# An antibody Fv against a Brevibacterium MerR family regulator

The binder covers a largely helical surface of a MerR family transcriptional regulator from Brevibacterium, where numerous arginines lie among acidic side chains and a few hydrophobic ones.

Target sequence: MGHGETATSESGGRLFSISRVAELTGVGVQSLRQYEARGLVTPMRSEGGTRRFSREDIARLRRVRELVDVGANLASIGIILDLQDENTSLRYELRRMQ

Starting antibody Fv: VH: QVQLQESGPGLVKPSETLSLTCTVSGGSISSGKYLWGWIRQPPGKGLEWIGSIDDRGSTYYNPSLKSRVTISVDTSKNQFSLKMNSMTAADTAVYYCARGKLPEGVSPYYYPPYYFDYWGQGTLVTVSS VL: QSALTQPPSVSGAPGQRVAISCTGSSANILGVGGVHWYQQLPRTAPKLLIYGLGDRASGVPDRFSGSQSGTSASLVITGLQPEDEADYFCQSYDSLTKRNVFGTGTKVTVL

The predicted pose of the binder on its target:
């Protein structure tokens, strides 16, 4: 197991430490905490309070960083992510009806 | 196991249209789980993504080629195809079809950032008069 | 012309470690899809080695691994074998240009 990675869970796969996530996303640790505080990402917590990030959390954080890079503010990013997720859900429902 | 096989002419005259077909076996395009891509490689050079298509016909094209490329799918034949207009000598390359998967957490509607887990053997297309 | 730059060649003796860099930008290396790696043996189609966040494709020996730091990714081959002599390509999605991009390619020579 490499430094900054955690054990694989049966339901979600690997879990990652905040330092590994910062490296993988290019988002600084302080910014990651800010994004969590704003509800843009909701990592799991170990019993000791240590953040544990899933692959889905990392993909979501990379979506956040891309939107920051094009000039969206954090409030707008939350709205954009929600709309993107709703669009994906609606497209999935349409496929099931066809 | 899933297998992909390119078919089509190996020689195309300048200014004419290339038409290639990829036949998929050991798996189904209509499952909706994958994207289906075309990638080319000029002899001795690197790989260039041309475009991709899903089972419903939604296409994603390399912007540099989009004006002359059409990708289509025929789920009843388990095939997808490439047409590329206005061929020139610079288009001489091995053409591959490949099966693409989206990374976890990435929406298919959003953008097509996929990796290719199975490839056809490739077919050389030479553009020459 | 590629947004992902690799050294043209690297070499090593059997048993040694080689690393192949793939240098890009935040729009690609740090993009949502991650960085993928392919091996292309002479006169064959590319074969997936590493995908996503460093996952190894089925059947790929564990001497192949992927890593990432900043806007650079690396494919590491430990215990270099003669059959590892091939071309290696990285790939990612570029969110600014909205296209899949392959790296410039690296020829690995086993001495």
């Amino acid at each position: 197991m490499g430094h900054g990675e955690t054990a694989t869970s049966e339901s979600g796969g690997r879990l990652f430490s905040i330092s590994r996530v910062a490296e993988l996303t290019g988002v600084g640790v302080q910014s990651l905490r800010q994004y969590e505080a704003r509800g843009l990402v909701t990592p799991m917590r170990s019993e000791g309070g240590t953040r544990r990030f899933s692959r889905e959390d990392i993909a979501r954080l990379r979506r956040v960083r891309e939107l920051v890079d094009v000039g969206a503010n954090l409030a707008s990013i939350g709205i954009i992510l929600d709309l993107q997720d709703e669009n994906t859900s609606l497209r999935y429902e349409l496929r099931r009806m066809q | 196991q899933v297998q992909l096989q390119e078919s089509g002419p190996g020689l195309v005259k300048p200014s004419e249209t290339l038409s290639l077909t990829c036949t998929v076996s050991g798996g189904s395009i209509s499952s909706g789980k994958y994207l289906w891509g075309w990638i080319r490689q000029p002899p001795g050079k690197g790989l260039e993504w041309i475009g991709s298509i899903d089972d419903r016909g939604s296409t994603y094209y390399n912007p540099s080629l989009k004006s002359r490329v059409t990708i289509s799918v025929d789920t009843s034949k388990n095939q997808f195809s490439l047409k590329m207009n206005s061929m020139t000598a610079a288009d001489t390359a091995v053409y591959y079809c490949a099966r693409g998967k989206l990374p976890e957490g990435v929406s298919p509607y959003y953008y097509p950032p996929y990796y290719f887990d199975y490839w056809g053997q490739g077919t050389l297309v030479t553009v020459s008069s | 012309q590629s947004a992902l730059t690799q050294p043209p060649s690297v070499s090593g003796a059997p048993g040694q470690r080689v690393a192949i860099s793939c240098t890009g930008s935040s729009a690609n290396i740090l993009g949502v899809g991650g960085v993928h790696w392919y091996q292309q043996l002479p006169r064959t189609a590319p074969k997936l080695l590493i995908y996503g966040l460093g996952d190894r494709a089925s059947g790929v020996p564990d001497r192949f691994s992927g890593s990432q730091s900043g806007t650079s990714a690396s494919l590491v081959i430990t215990g270099l074998q003669p059959e590892d002599e091939a071309d290696y390509f990285c790939q990612s999605y570029d969110s600014l240009t909205k296209r899949n991009v392959f790296g410039t390619g690296t020829k690995v020579t086993v001495l």

Residues are numbered sequentially along each chain, with HC and LC marking the binder's heavy and light chains. At the start, CDR-L1 lies against target T25, G26 and the helix from R62 to E66, while CDR-L2 meets target R55 and I58. The HC loops reach the target helix bearing Q84, T88 and R95.

All structures and binding effects described here are computed rather than measured. Each design is made from, and compared with, the best so far, called the parent.

## 1. HC R56Y and HC Y109Q

With HC R56Y and HC Y109Q, predicted affinity increases. In CDR-H2, tyrosine gives up the arginine's hydrogen bond to target Q98 but still rests against R95, plausibly relieving repulsion between two positive charges. In CDR-H3, glutamine trades the ring's packing against target Q84 and R91 for glancing contacts. Neither replacement can be credited alone, and both pass into the new parent.

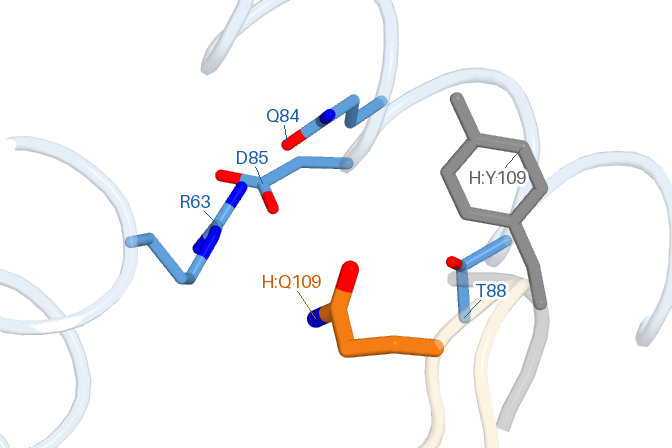
HC Y109Q near target R63, Q84, D85 and T88, with the old binder laid onto the new pose (old side chain gray, new orange, target blue). Only one of the repeated predictions is pictured each time, with dashes for its possible hydrogen bonds; the text goes by what most predictions agree on, which may be fewer bonds.

## 2. HC G105R and HC Y111R

The design with HC G105R and HC Y111R is predicted to bind far worse. Neither CDR-H3 arginine finds a salt bridge: the first only grazes target E56 and A59, and the second loses the tyrosine's faint contact with E66. The pose shifts, and although HC Y110 gains a hydrogen bond to target Q84, HC E104 stops packing against target R55. Added positive charge may suit this arginine-rich surface poorly.

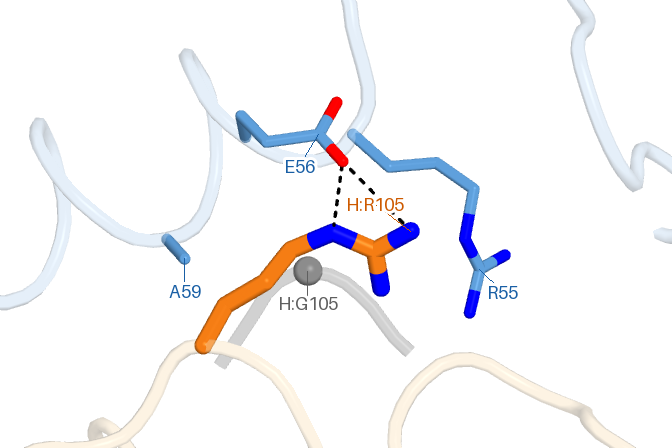
HC G105R beside target R55, E56 and A59.

## 3. HC P108A and LC I29D

The predicted effect of HC P108A with LC I29D is strongly negative. In the parent, the CDR-H3 proline brushes target T88 and the CDR-L1 isoleucine brushes target R62. The variant cannot be placed reliably, so its contacts offer no explanation.

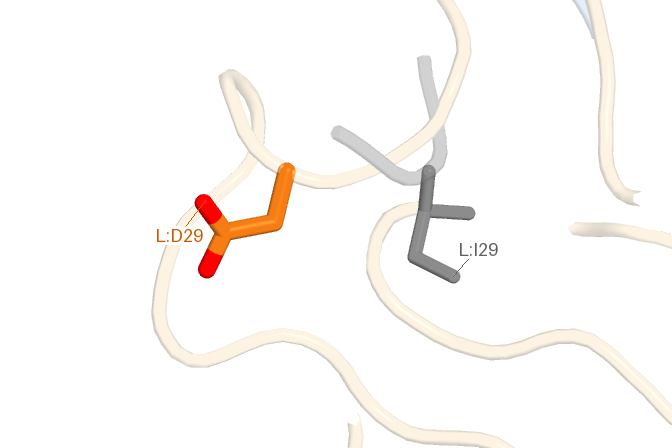
LC I29D laid onto the parent's pose, with no target residue close enough to draw.

## 4. LC S26N

LC S26N leaves predicted affinity about the same. This CDR-L1 position hydrogen-bonds to target R65 through its backbone, which asparagine does just as serine did. HC Y56 also gains packing against target Y92, but the parent is retained.

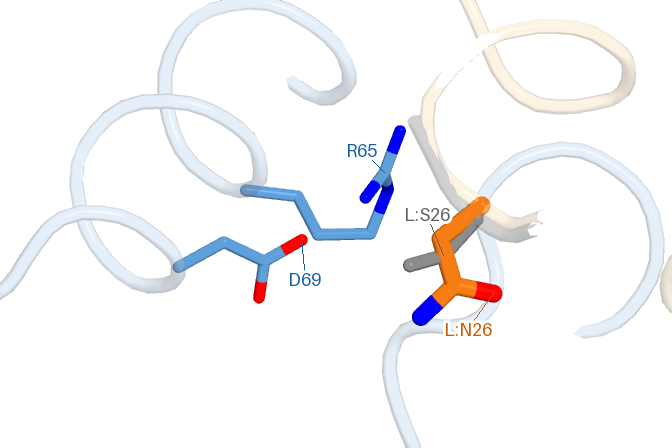
LC S26N near target R65 and D69.

## 5. HC G105P and LC L30R

Combining HC G105P with LC L30R makes the modelled interaction much weaker. The CDR-L1 arginine keeps leucine's packing against target T25 and G26, adds contacts with E23 and L24, and moves its backbone hydrogen bond from R65 to R62. The proline loses glycine's marginal contacts, and HC E104 no longer lies against target R55. Either loop may be distorted, and the two effects cannot be separated.

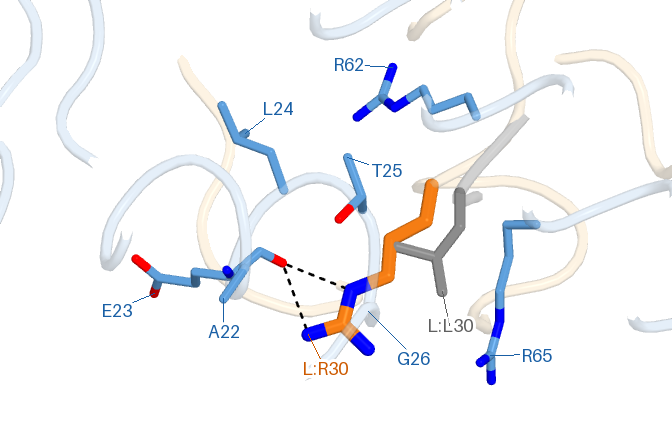
LC L30R among target A22 to G26, R62 and R65.

## 6. LC L30I

LC L30I is expected to hurt binding. Isoleucine keeps the backbone hydrogen bond to target R65 but leans on that residue instead of T25 and G26. Since the side chains are equal in size, shape probably matters: leucine branches farther from the backbone and may fit this patch better.

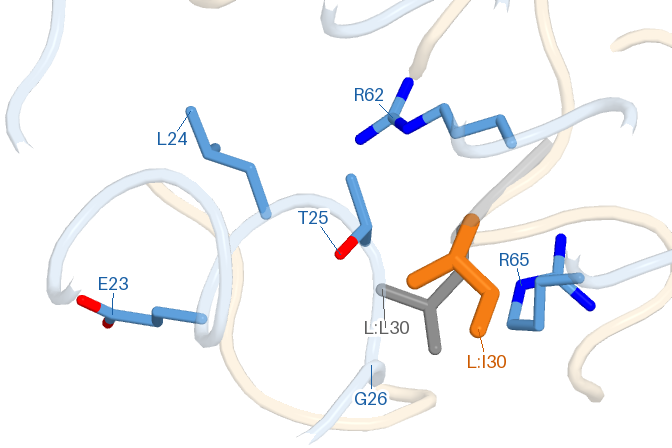
LC L30I with target E23 to G26, R62 and R65.

## 7. LC D55Y

Predicted affinity decreases sharply with LC D55Y. The CDR-L2 aspartate forms a salt bridge with target R55, whereas tyrosine can only lie against it. The binder shifts and gains contacts with target R55, E66 and R95 elsewhere, which apparently fail to make up for the lost charge pair.

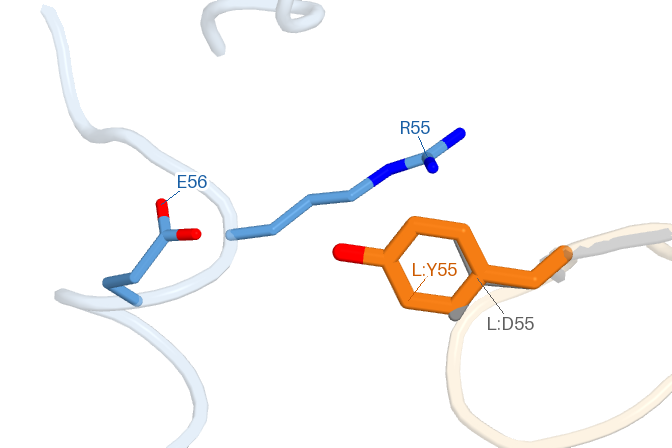
LC D55Y beside target R55 and E56, with the old binder laid onto the new pose.

## 8. LC D55N

LC D55N is predicted to bind far worse than the parent. Asparagine nearly matches aspartate in shape and still hydrogen-bonds to target R55, but the salt bridge is gone. The pose shifts, adding CDR-H3 hydrogen bonds but bringing HC E104 near the like-charged target E56. Together with the tyrosine result, this suggests that the negative charge itself matters.

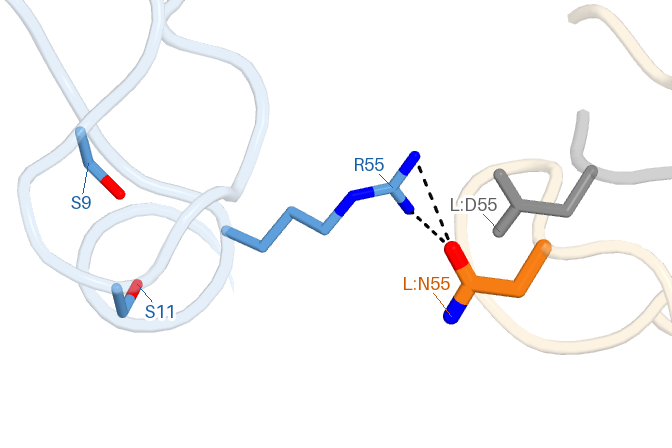
LC D55N with target S9, S11 and R55.

## 9. LC S58R

The predicted effect of LC S58R is neutral. Neither serine nor arginine makes a lasting target contact from this part of CDR-L2, which probably explains why the added charge is tolerated. The parent stays.

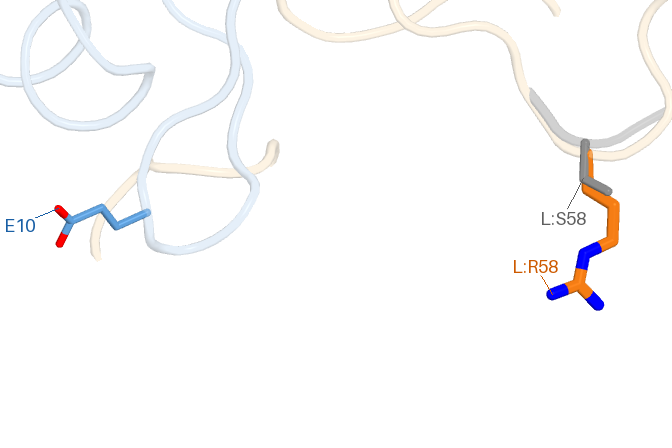
LC S58R and target E10.

## 10. LC R56L

With LC R56L, the modelled interaction is essentially unchanged, and the replacement is not kept. Although it adjoins LC D55 in CDR-L2, this position has no stable hold on the target as either arginine or leucine.

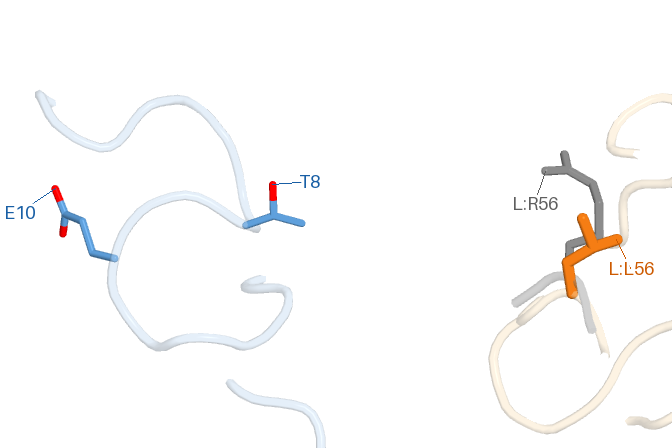
LC R56L with target T8 and E10.

## 11. HC P108N

HC P108N is predicted to bind about as well as the parent, which is retained. Proline skims target T88, and asparagine skims both T88 and R63. Proline thus seems dispensable, casting suspicion on LC I29D in design 3, although alanine is not tested alone.

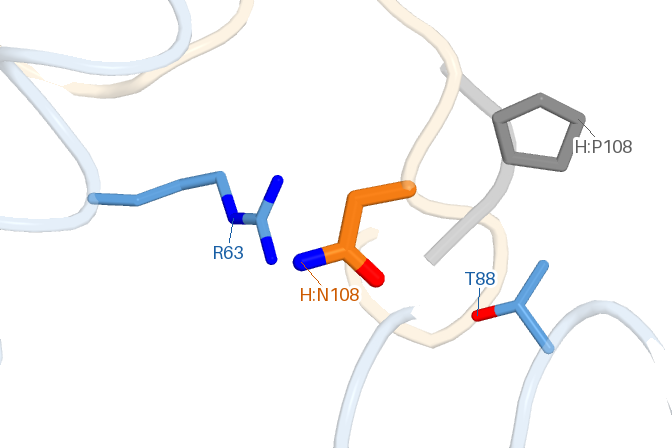
HC P108N near target R63 and T88.

## 12. LC S26D and LC R56G

Together, LC S26D and LC R56G are expected to hurt binding severely. The aspartate keeps the backbone hydrogen bond and adds a salt bridge to target R65, but also sits near the acidic D69. Glycine, like the arginine it replaces, makes no steady contact. Repulsion or a loosened CDR-L2 could be responsible, and either would fit the tolerance of LC N26 and LC L56.

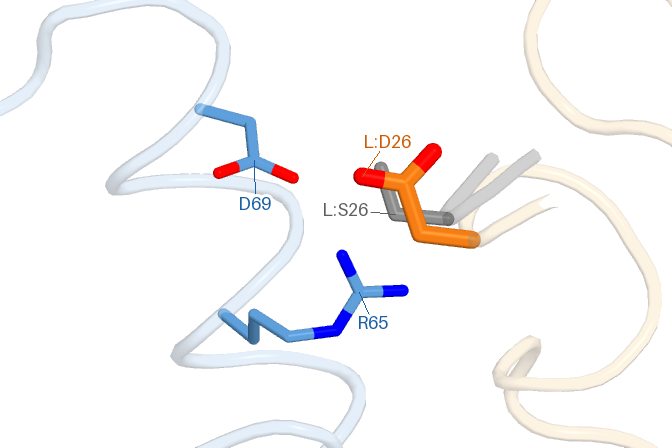
LC S26D near target R65 and D69.

## 13. HC Y110R and LC G34R

HC Y110R with LC G34R causes a large decrease in predicted affinity. In the parent, the CDR-H3 tyrosine has no persistent target contact and the CDR-L1 glycine only grazes target R62. No trustworthy pose emerges for the variant, so crowding and charge repulsion remain conjectures.

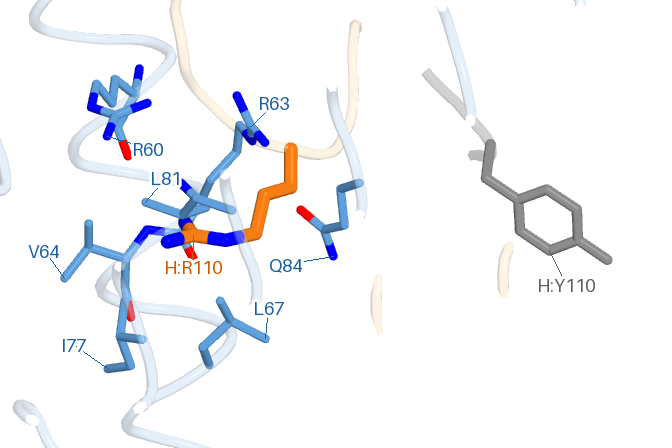
HC Y110R laid onto the parent's pose, near target residues including R60, R63 and Q84.

## 14. HC Y111N

Predicted affinity holds steady with HC Y111N, leaving the parent in place. The CDR-H3 tyrosine's slight contact with target E66 disappears, while HC P108 settles against target T88. Loss of this ring alone is therefore unlikely to explain design 2.

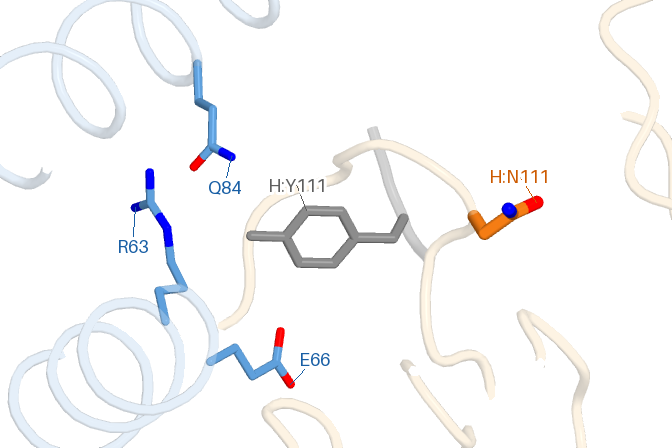
HC Y111N with target R63, E66 and Q84.

## 15. LC L53P

The modelled interaction gets far weaker with LC L53P. The CDR-L2 leucine nestles against the hydrophobic target residues F16 and I58. Proline keeps F16, exchanges I58 for L24 and gains a backbone hydrogen bond to target R20. Meanwhile, framework LC Q68 loses its hydrogen bond to target R62, and HC E104 approaches target E56. The short, rigid ring probably alters how the loop sits.

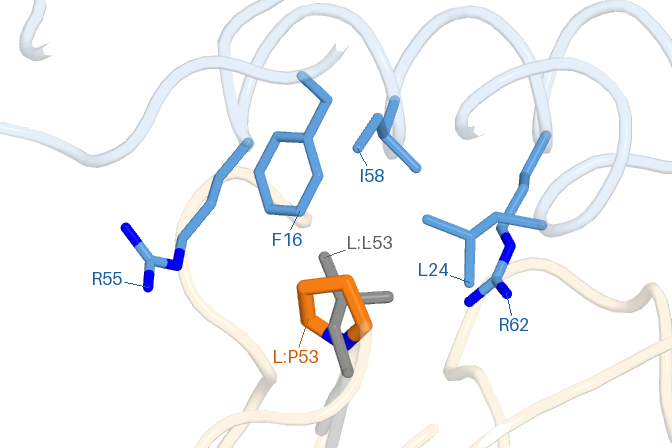
LC L53P among target F16, L24, R55, I58 and R62.

## 16. LC G31T

The predicted effect of LC G31T is positive, and this design becomes the parent. Glycine and threonine both make a backbone hydrogen bond to target R62, so the contacts do not explain the gain. Threonine may steady CDR-L1 by restricting its backbone.

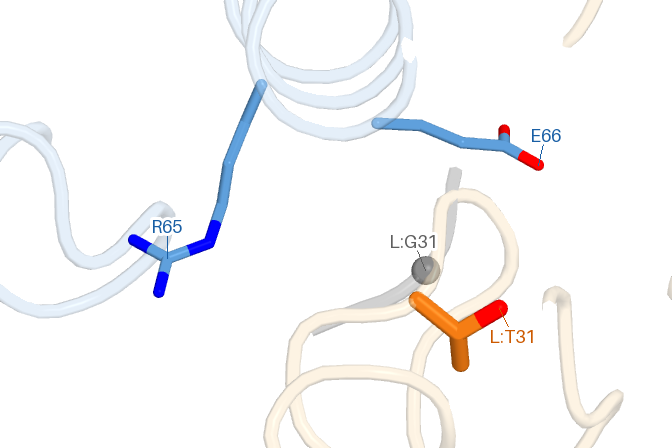
LC G31T near target R65 and E66.

## 17. LC G33S and LC K98H

The design carrying LC G33S and LC K98H is predicted to bind much worse. In CDR-L1, serine loses glycine's faint contact with target R62, while the CDR-L3 position has no stable contact before or after. New contacts elsewhere with target R20, T88 and R95 leave the decline unexplained. CDR-L1 may need glycine here, but neither replacement is isolated.

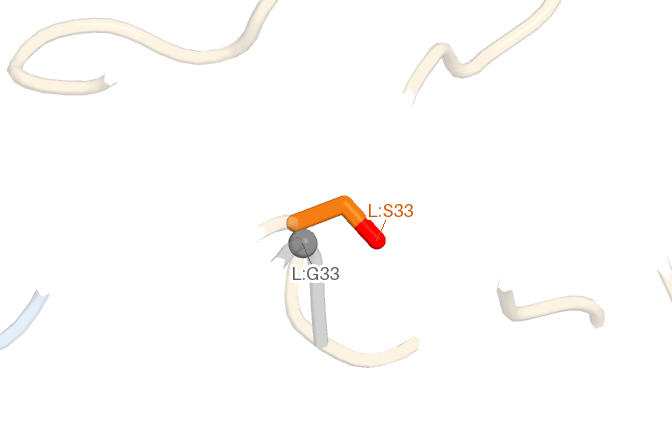
LC G33S, with no target residue near enough to be shown.

## The final design and the target's preferences

The best design overall is design 16, carrying HC R56Y, HC Y109Q and LC G31T. It is predicted to bind better than the start, with moderate confidence in its modelled interface.

Final sequence: VH: QVQLQESGPGLVKPSETLSLTCTVSGGSISSGKYLWGWIRQPPGKGLEWIGSIDDYGSTYYNPSLKSRVTISVDTSKNQFSLKMNSMTAADTAVYYCARGKLPEGVSPQYYPPYYFDYWGQGTLVTVSS VL: QSALTQPPSVSGAPGQRVAISCTGSSANILTVGGVHWYQQLPRTAPKLLIYGLGDRASGVPDRFSGSQSGTSASLVITGLQPEDEADYFCQSYDSLTKRNVFGTGTKVTVL

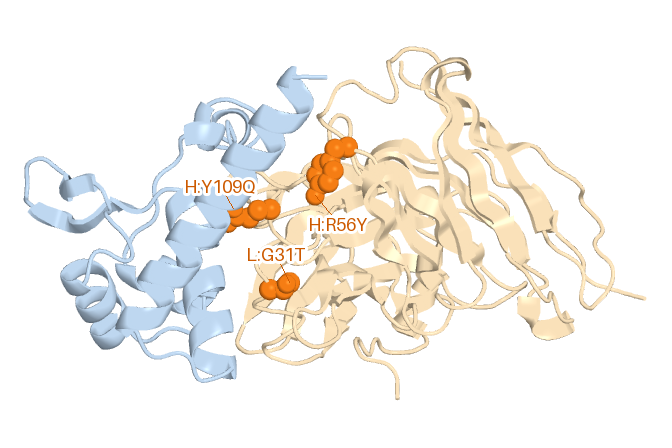
The final complex, with the target pale blue, the binder pale orange and the side chains that differ from the start as orange spheres.

The predictions favor a binder that meets the target's arginines with acidic or neutral partners. Target R55 pairs with HC E104 and LC D55, where the evidence for a negative charge is clearest. Target R95 pairs with HC D55 and lies against the aromatic HC Y56, whose benefit is seen only together with HC Q109.

They also favor leucine at LC 30, against target T25, and at LC 53, against target F16 and I58. Target R62 is held by the backbone at LC 31, where threonine is preferred to glycine, by the small hydrophobic LC V32 and by a hydrogen bond from LC Q68.

The changes to avoid, on these predictions, are neutralizing LC D55 and reshaping either leucine. Paired replacements suggest, less certainly, avoiding new arginines in CDR-H3 and new charges in CDR-L1, and keeping LC G33 and LC G34. Added contacts alone do not ensure stronger predicted binding.